Q: What is the target, and where does the binder sit?

A: It is large ribosomal subunit protein uL10 from a Deltaproteobacteria bacterium. The site is mostly helical and rich in nonpolar side chains, bordered by a strand and loops bearing charged residues. All structures and binding outcomes here are computed predictions, not measurements.

Q: Here is the target: MNRQEKSQVVSKFHEKFARAKMAALIDFRGLTVSEATTVRNMLRETESEYHVLKNTLAKLALKDTMLEAVEEDFRGPTAVALTDFDPVGCAKALLQFAKKNEKFQLKAAVVEGKRIDREGIEALSKLPDKEVLLAQLLGVIQAPAARLLAQINAPASQIVGVLQARIDEEKEAGTEAEASA

And the starting minibinder: SSPLAQKILILMIQLRAMAKGKETPEFNSLMERAEKYHDELEQTDDPERQMEIAMEIQSLMLQMFDIIN

A model of the two together, with the target as the first chain:
Amino acid sequence: MNRQEKSQVVSKFHEKFARAKMAALIDFRGLTVSEATTVRNMLRETESEYHVLKNTLAKLALKDTMLEAVEEDFRGPTAVALTDFDPVGCAKALLQFAKKNEKFQLKAAVVEGKRIDREGIEALSKLPDKEVLLAQLLGVIQAPAARLLAQINAPASQIVGVLQARIDEEKEAGTEAEASA
Amino acid sequence: SSPLAQKILILMIQLRAMAKGKETPEFNSLMERAEKYHDELEQTDDPERQMEIAMEIQSLMLQMFDIIN
Repeated sequence: MNRQEKSQVVSKFHEKFARAKMAALIDFRGLTVSEATTVRNMLRETESEYHVLKNTLAKLALKDTMLEAVEEDFRGPTAVALTDFDPVGCAKALLQFAKKNEKFQLKAAVVEGKRIDREGIEALSKLPDKEVLLAQLLGVIQAPAARLLAQINAPASQIVGVLQARIDEEKEAGTEAEASA
Repeated sequence: SSPLAQKILILMIQLRAMAKGKETPEFNSLMERAEKYHDELEQTDDPERQMEIAMEIQSLMLQMFDIIN
């Protein structure tokens, strides 16, 4: 590949890296052509792309993109899985294939500018039940009881069970302060 | 890059995934607003302002959850 062809590849992948919402790095050493085709097709079902690029070219292409967070993970035979839209679906497809094939090993990923490791990819791939997700949404912050009461004007029927312990805790603290004054 | 901002990011991504096939214009508008607040959260150093932004994102995520459930 001459310098002009290398420059065109770097520019092409820079555009792909710049628009991606998630990029995952994979060690694919020993993967057969058939296995590579299988994972490529699985990723296409989630609107994801699978690319093998020389590490020197990838390191040039990732400049000024979120993939700088995983620059050091471009060591050895490395493939990149990219998605612009569906990080959860991409993570699921990658893990499903990796569980069936020991040669396909996830190194790391970057999602929204943040590097996550294999355990983070696993967490991202597991969509919680709606009740668990609701509890996690309510637990994002511990707010004073007054601010929680303002949120009750939203569709409150799904919130009441989770807020009960927080409201009781905040009322107890506030009542003690007022009573002792 | 705070732990709070990362937790919120994962939750927003999970909401988007749960919403697949159920997206309404209202859901998409709420998500866009949440994304803008999340960008501000990552740029803000003031702990009180961070709390205010996180509460706004929480409210938006709860509304999105209600739309799809």

What does L11F+F65D do to this binder?

A: Binder Leu11 touches target Gln136 and Leu137, while Phe65 lies against target Lys130, Leu133, Leu134 and Leu137. The variant is predicted to bind far worse, with no reliable placement. A charge facing leucines is plausibly costly, though either change could be responsible.

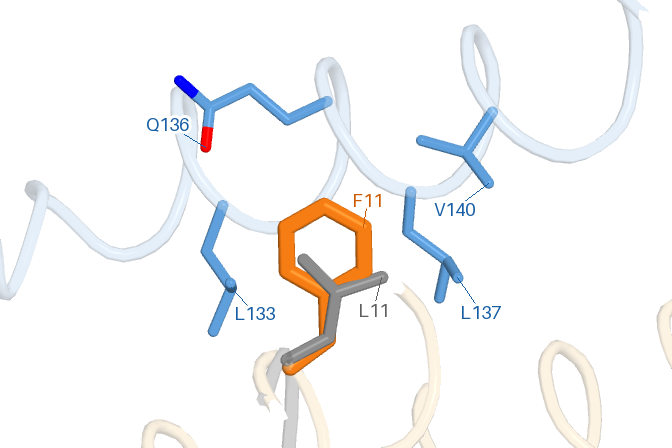
L11F, with the old side chain gray, the new one orange, and target Leu133, Gln136, Leu137 and Val140 blue. Dashes in these pictures mark polar contacts in a single prediction; the description keeps to bonds found in a majority of the models.

Q: What about L9Q+D66E?

A: Leu9 grazes target Val111, and Asp66 has no lasting contact. The prediction is essentially unchanged. Gln9 hydrogen-bonds to the backbone of target Lys114, and Glu66 stays free. The new bond may simply replace one with water.

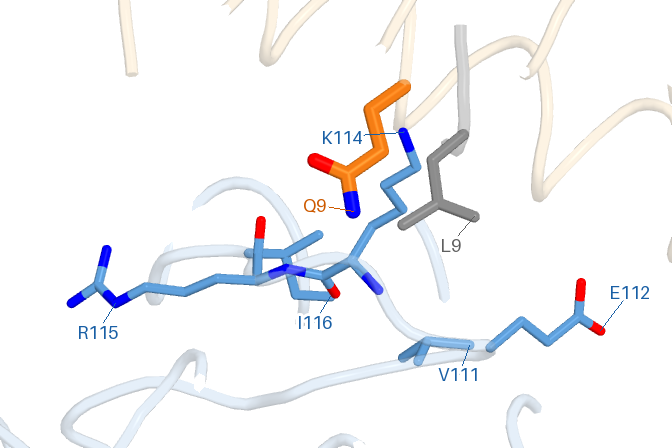
L9Q beside target Val111, Glu112 and Lys114.

Q: And Q14R+L15F?

A: Gln14 rests on target Leu127 and Pro128, and Leu15 on target Leu133 and Leu137. The calculation strongly disfavors the pair and finds no dependable pose. Added charge or bulk may not fit this nonpolar patch.

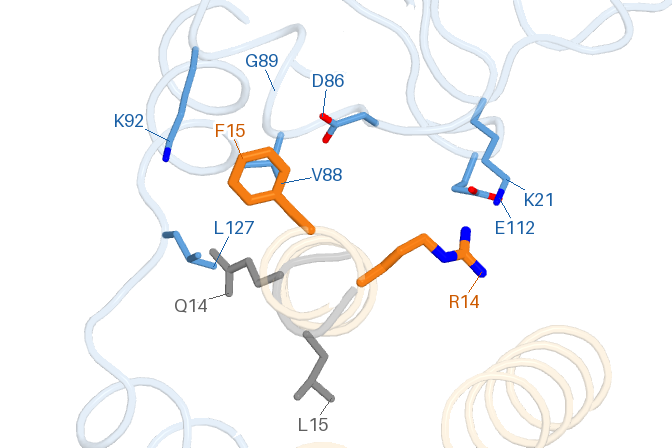
Q14R+L15F laid onto the earlier design's pose, near target Asp86, Val88 and Leu127.

Q: How does I13N+E42S fare?

A: Ile13 contacts target Leu124, and Glu42 brushes target Lys114. This variant comes out behind in the prediction. Asn13 keeps its contact and hydrogen-bonds to target Glu112, while Ser42 bonds to target Lys114. Those bonds may not repay the loss of nonpolar surface or negative charge.

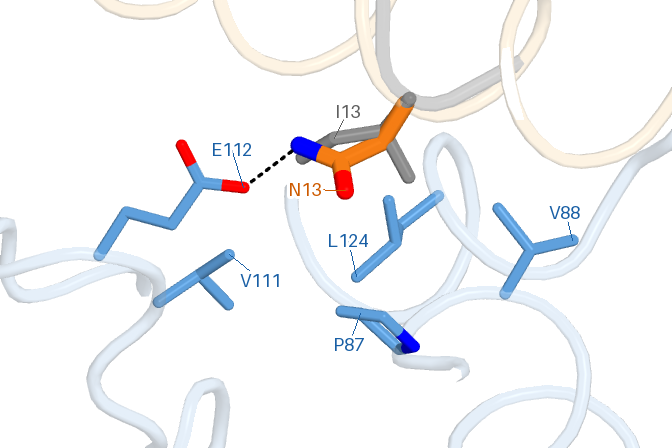
I13N among target Val111, Glu112 and Leu124.

Q: What happens with I8R+L9N?

A: Ile8 leans on target Val140, and Leu9 only just reaches target Val111. The predicted effect is negative. Arg8 still meets target Val140, and Asn9 meets target Lys114. Polar groups probably cover the valines less well, but the two effects cannot be separated.

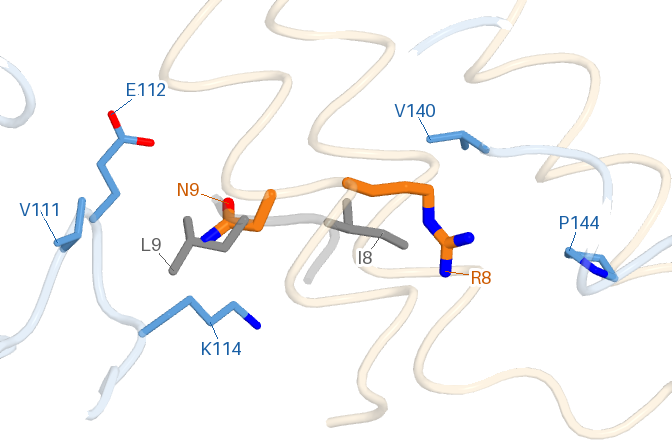
I8R+L9N with target Val111, Lys114 and Val140.

Q: And L15Q alone?

A: Leu15 sits against target Leu133 and Leu137. The variant is expected to be a much weaker binder, and it cannot be placed with confidence. An amide among leucines likely loses its water without finding hydrogen-bond partners.

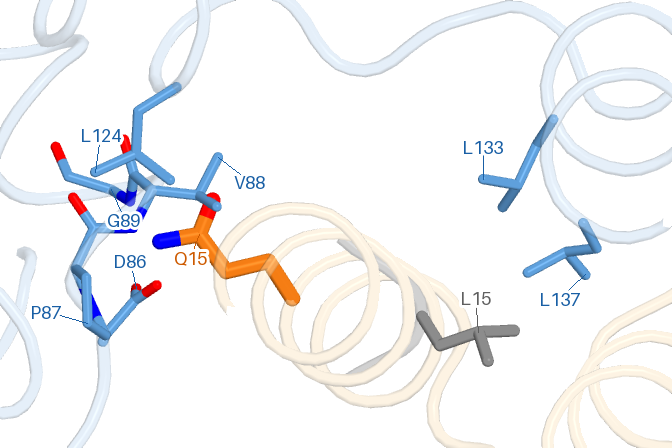
L15Q laid onto the earlier design's pose, near target Val88, Leu133 and Leu137.

Q: What does M61S+F65S do?

A: Met61 touches target Leu137, and Phe65 covers target Lys130 and three leucines. The pair is predicted to bind worse. Ser61 keeps its contact, but Ser65 trades the ring's packing for a hydrogen bond to target Lys130. Small polar groups probably leave the leucines poorly covered.

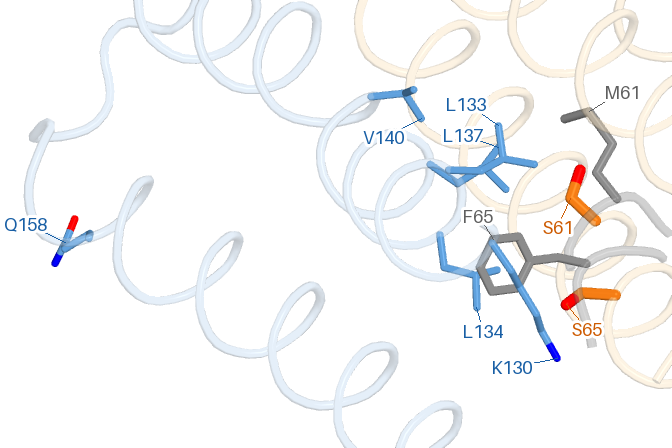
M61S+F65S facing target Lys130, Leu133, Leu134 and Leu137.

Q: How about A17W+F65L?

A: Ala17 touches target Val88, and Phe65 covers the patch just described. The calculation puts this level with the running best, still the starting design. Trp17 reaches target Asp86, Val88 and Leu127, while Leu65 keeps only target Lys130 and Leu134. A gain may offset a loss, or both may matter little.

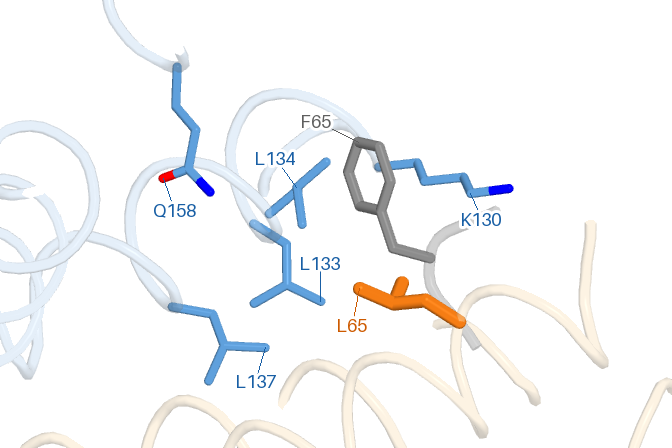
F65L beside target Lys130, Leu133, Leu134 and Leu137.

Q: What comes of Q58S?

A: Gln58 hydrogen-bonds to the backbone of target Leu137 and Leu138 and touches Ile141. The change is disfavored by the calculation. Ser58 retains only the Ile141 contact, and the binder shifts. Serine is presumably too short for the bonds that help position the third helix.

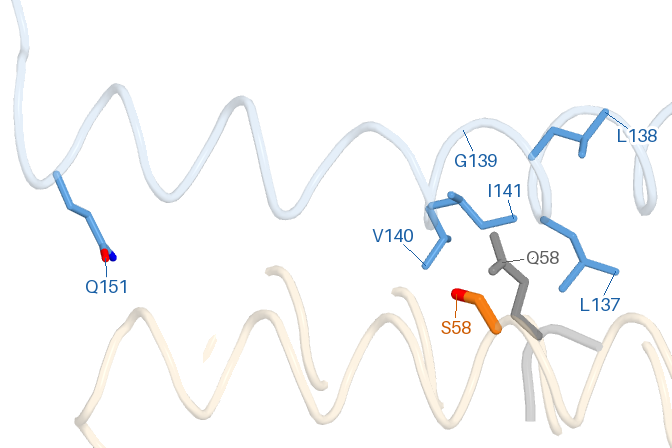
Q58S near target Leu137, Leu138 and Ile141.

Q: And I13Y?

A: Ile13 rests on target Leu124. Predicted binding stays about the same. Tyr13 additionally touches target Pro87, Val88, Val111 and Glu112, hydrogen-bonding to the last. The contacts do not explain why this brings no gain.

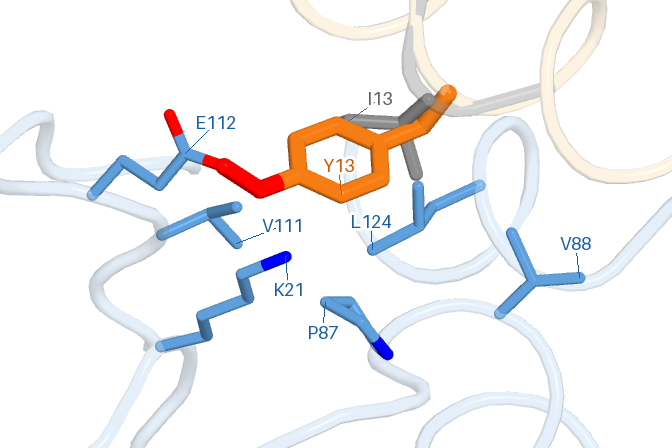
I13Y among target Pro87, Val88, Val111, Glu112 and Leu124.

Q: What about I13V+M55K?

A: Ile13 meets target Leu124, and Met55 meets target Ile141 and Arg147. The variant comes out ahead in the prediction and becomes the running best, so both changes carry forward. Val13 touches target Val111, Glu112 and Leu124, and Lys55 keeps target Ile141. Binder Gln6, Leu9 and Gln14 also gain contacts, suggesting that the first helix settles more closely, but neither change can be credited alone.

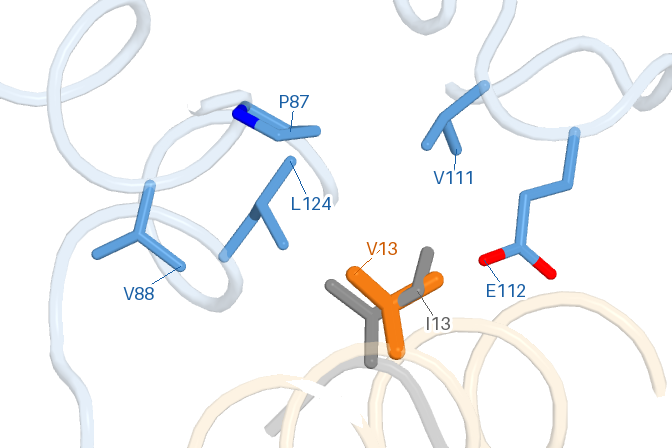
I13V beside target Val111, Glu112 and Leu124.

Q: How does L11V compare with that design?

A: Leu11 contacts target Gln136 and Leu137. The predicted effect is strongly negative. Val11 reaches only Leu137, and binder Gln14 and Ala17 lose touch with target Leu127. Leucine's length and shape seem to matter here.

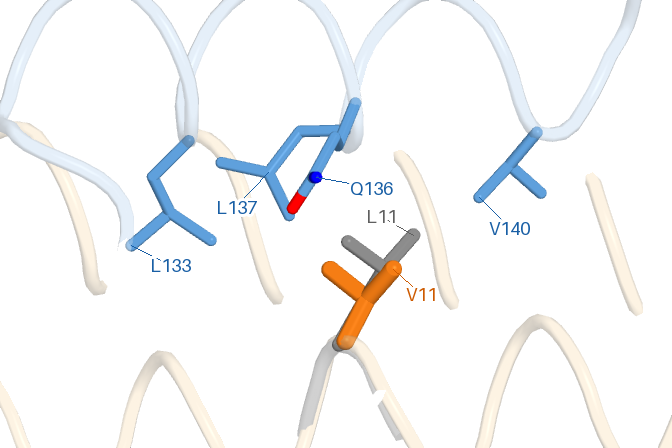
L11V near target Gln136 and Leu137, with the old binder laid onto the new pose.

Q: And Q14F?

A: In the running best, Gln14 hydrogen-bonds to the backbone of target Ala123 and Lys126 and touches Leu127 and Pro128. The variant is predicted to bind far better and takes over as the running best. Phe14 gives up those bonds but nestles against target Val88, Leu124, Lys126, Leu127, Pro128 and Leu133. The ring likely fills a largely nonpolar hollow, burying surface that glutamine leaves open.

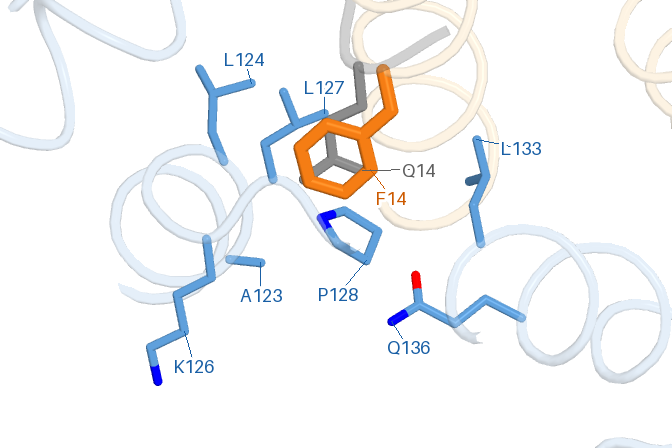
Q14F among target Leu124, Lys126, Leu127, Pro128 and Leu133.

Q: What does M18Y do?

A: Met18 lies on target Lys130 and Leu133. The calculation shows no real difference, so methionine stays. Tyr18 adds target Leu127, Asp129 and a hydrogen bond to the Pro128 backbone. Losses elsewhere, including binder Ser1's bond to the target Arg115 backbone, may cancel these gains.

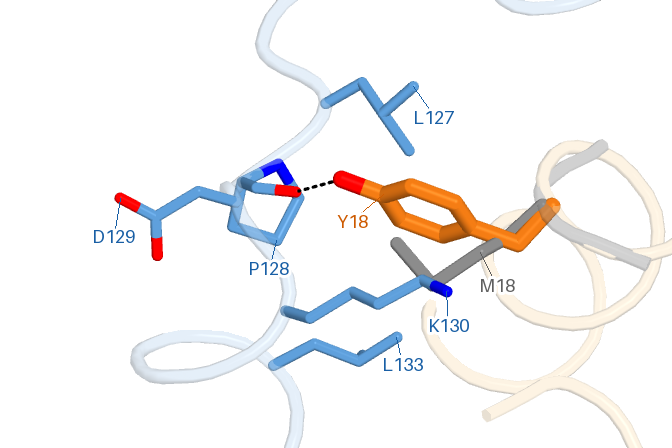
M18Y beside target Pro128, Lys130 and Leu133.

Q: How does L62Y fare?

A: Leu62 presses against target Leu137 and Leu138. This variant falls far behind in the prediction. Tyr62 leaves both for target Leu134, which suggests that the ring cannot fit where leucine sits.

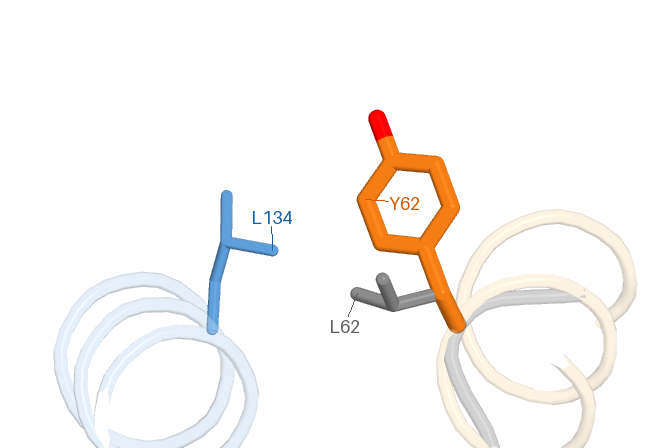
L62Y and target Leu134, with the old binder laid onto the new pose.

Q: What about M61W?

A: Met61 touches target Leu137. A much weaker binder is expected. Trp61 keeps that contact and adds target Val140, while binder Ser1 loses its hydrogen bond. That bond also goes in the neutral M18Y, so the contacts offer little explanation, though crowding by the rigid ring is possible.

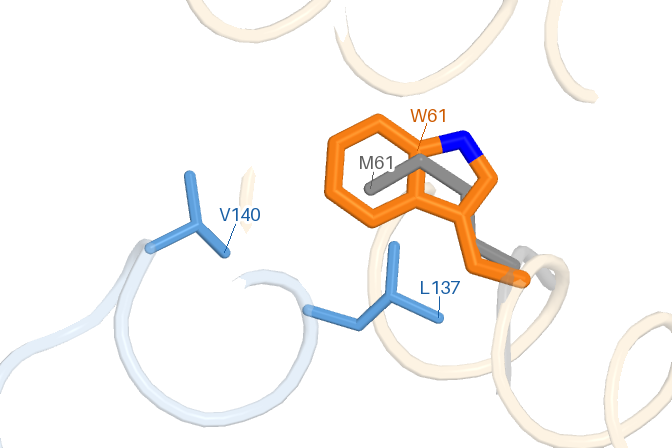
M61W near target Leu137 and Val140, with the old binder laid onto the new pose.

Q: And E35Y?

A: Glu35 sits near target Glu112, another negative charge. The predicted effect is neutral, and the change is not kept. Tyr35 touches target Glu112 and Lys114. Binder His38 gains a hydrogen bond to that lysine, while binder Glu42 loses contact with it. The original repulsion may be mild.

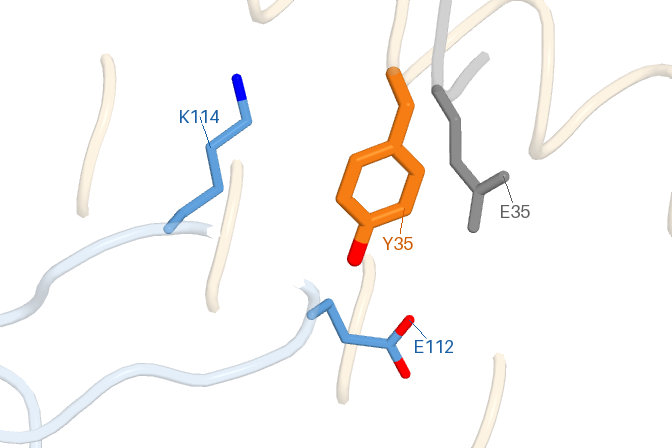
E35Y beside target Glu112 and Lys114.

Q: Which design is best overall?

A: The one carrying I13V+Q14F+M55K, which has a confidently modelled interface and is predicted to bind far better than the start. Its sequence is: SSPLAQKILILMVFLRAMAKGKETPEFNSLMERAEKYHDELEQTDDPERQMEIAKEIQSLMLQMFDIIN

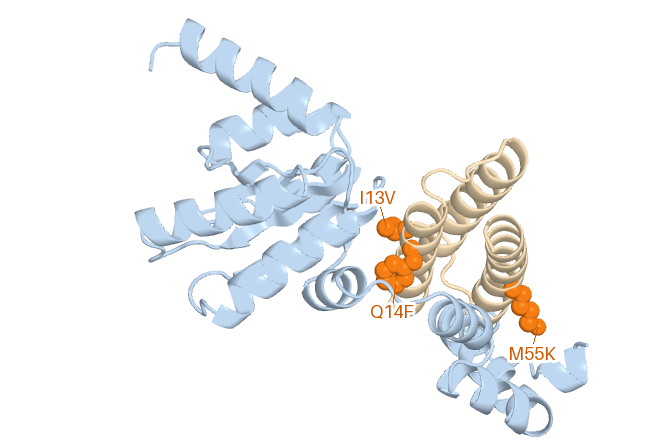
The final complex, with the target pale blue, the binder pale orange and the I13V+Q14F+M55K side chains as orange spheres.

Q: What does this target want from a binder?

A: The predictions favor closely fitted nonpolar side chains. On the binder's first helix, that means phenylalanine at 14, among target Val88, Leu124, Leu127 and Leu133, with leucines at 11 and 15 against target Leu137. On the third helix, binder Met61, Leu62 and a nonpolar residue at 65 cover the target's leucine-rich helix, while binder Gln58 supplies an amide long enough to reach its backbone. Binder Val13 and Lys55 are favored as a pair.

The calculation disfavors shorter side chains at binder positions 11 and 58, large rings at 61 and 62, and variants with polar groups at 15 or 65. Extra contacts from tyrosine at 13, 18 or 35 bring no predicted gain.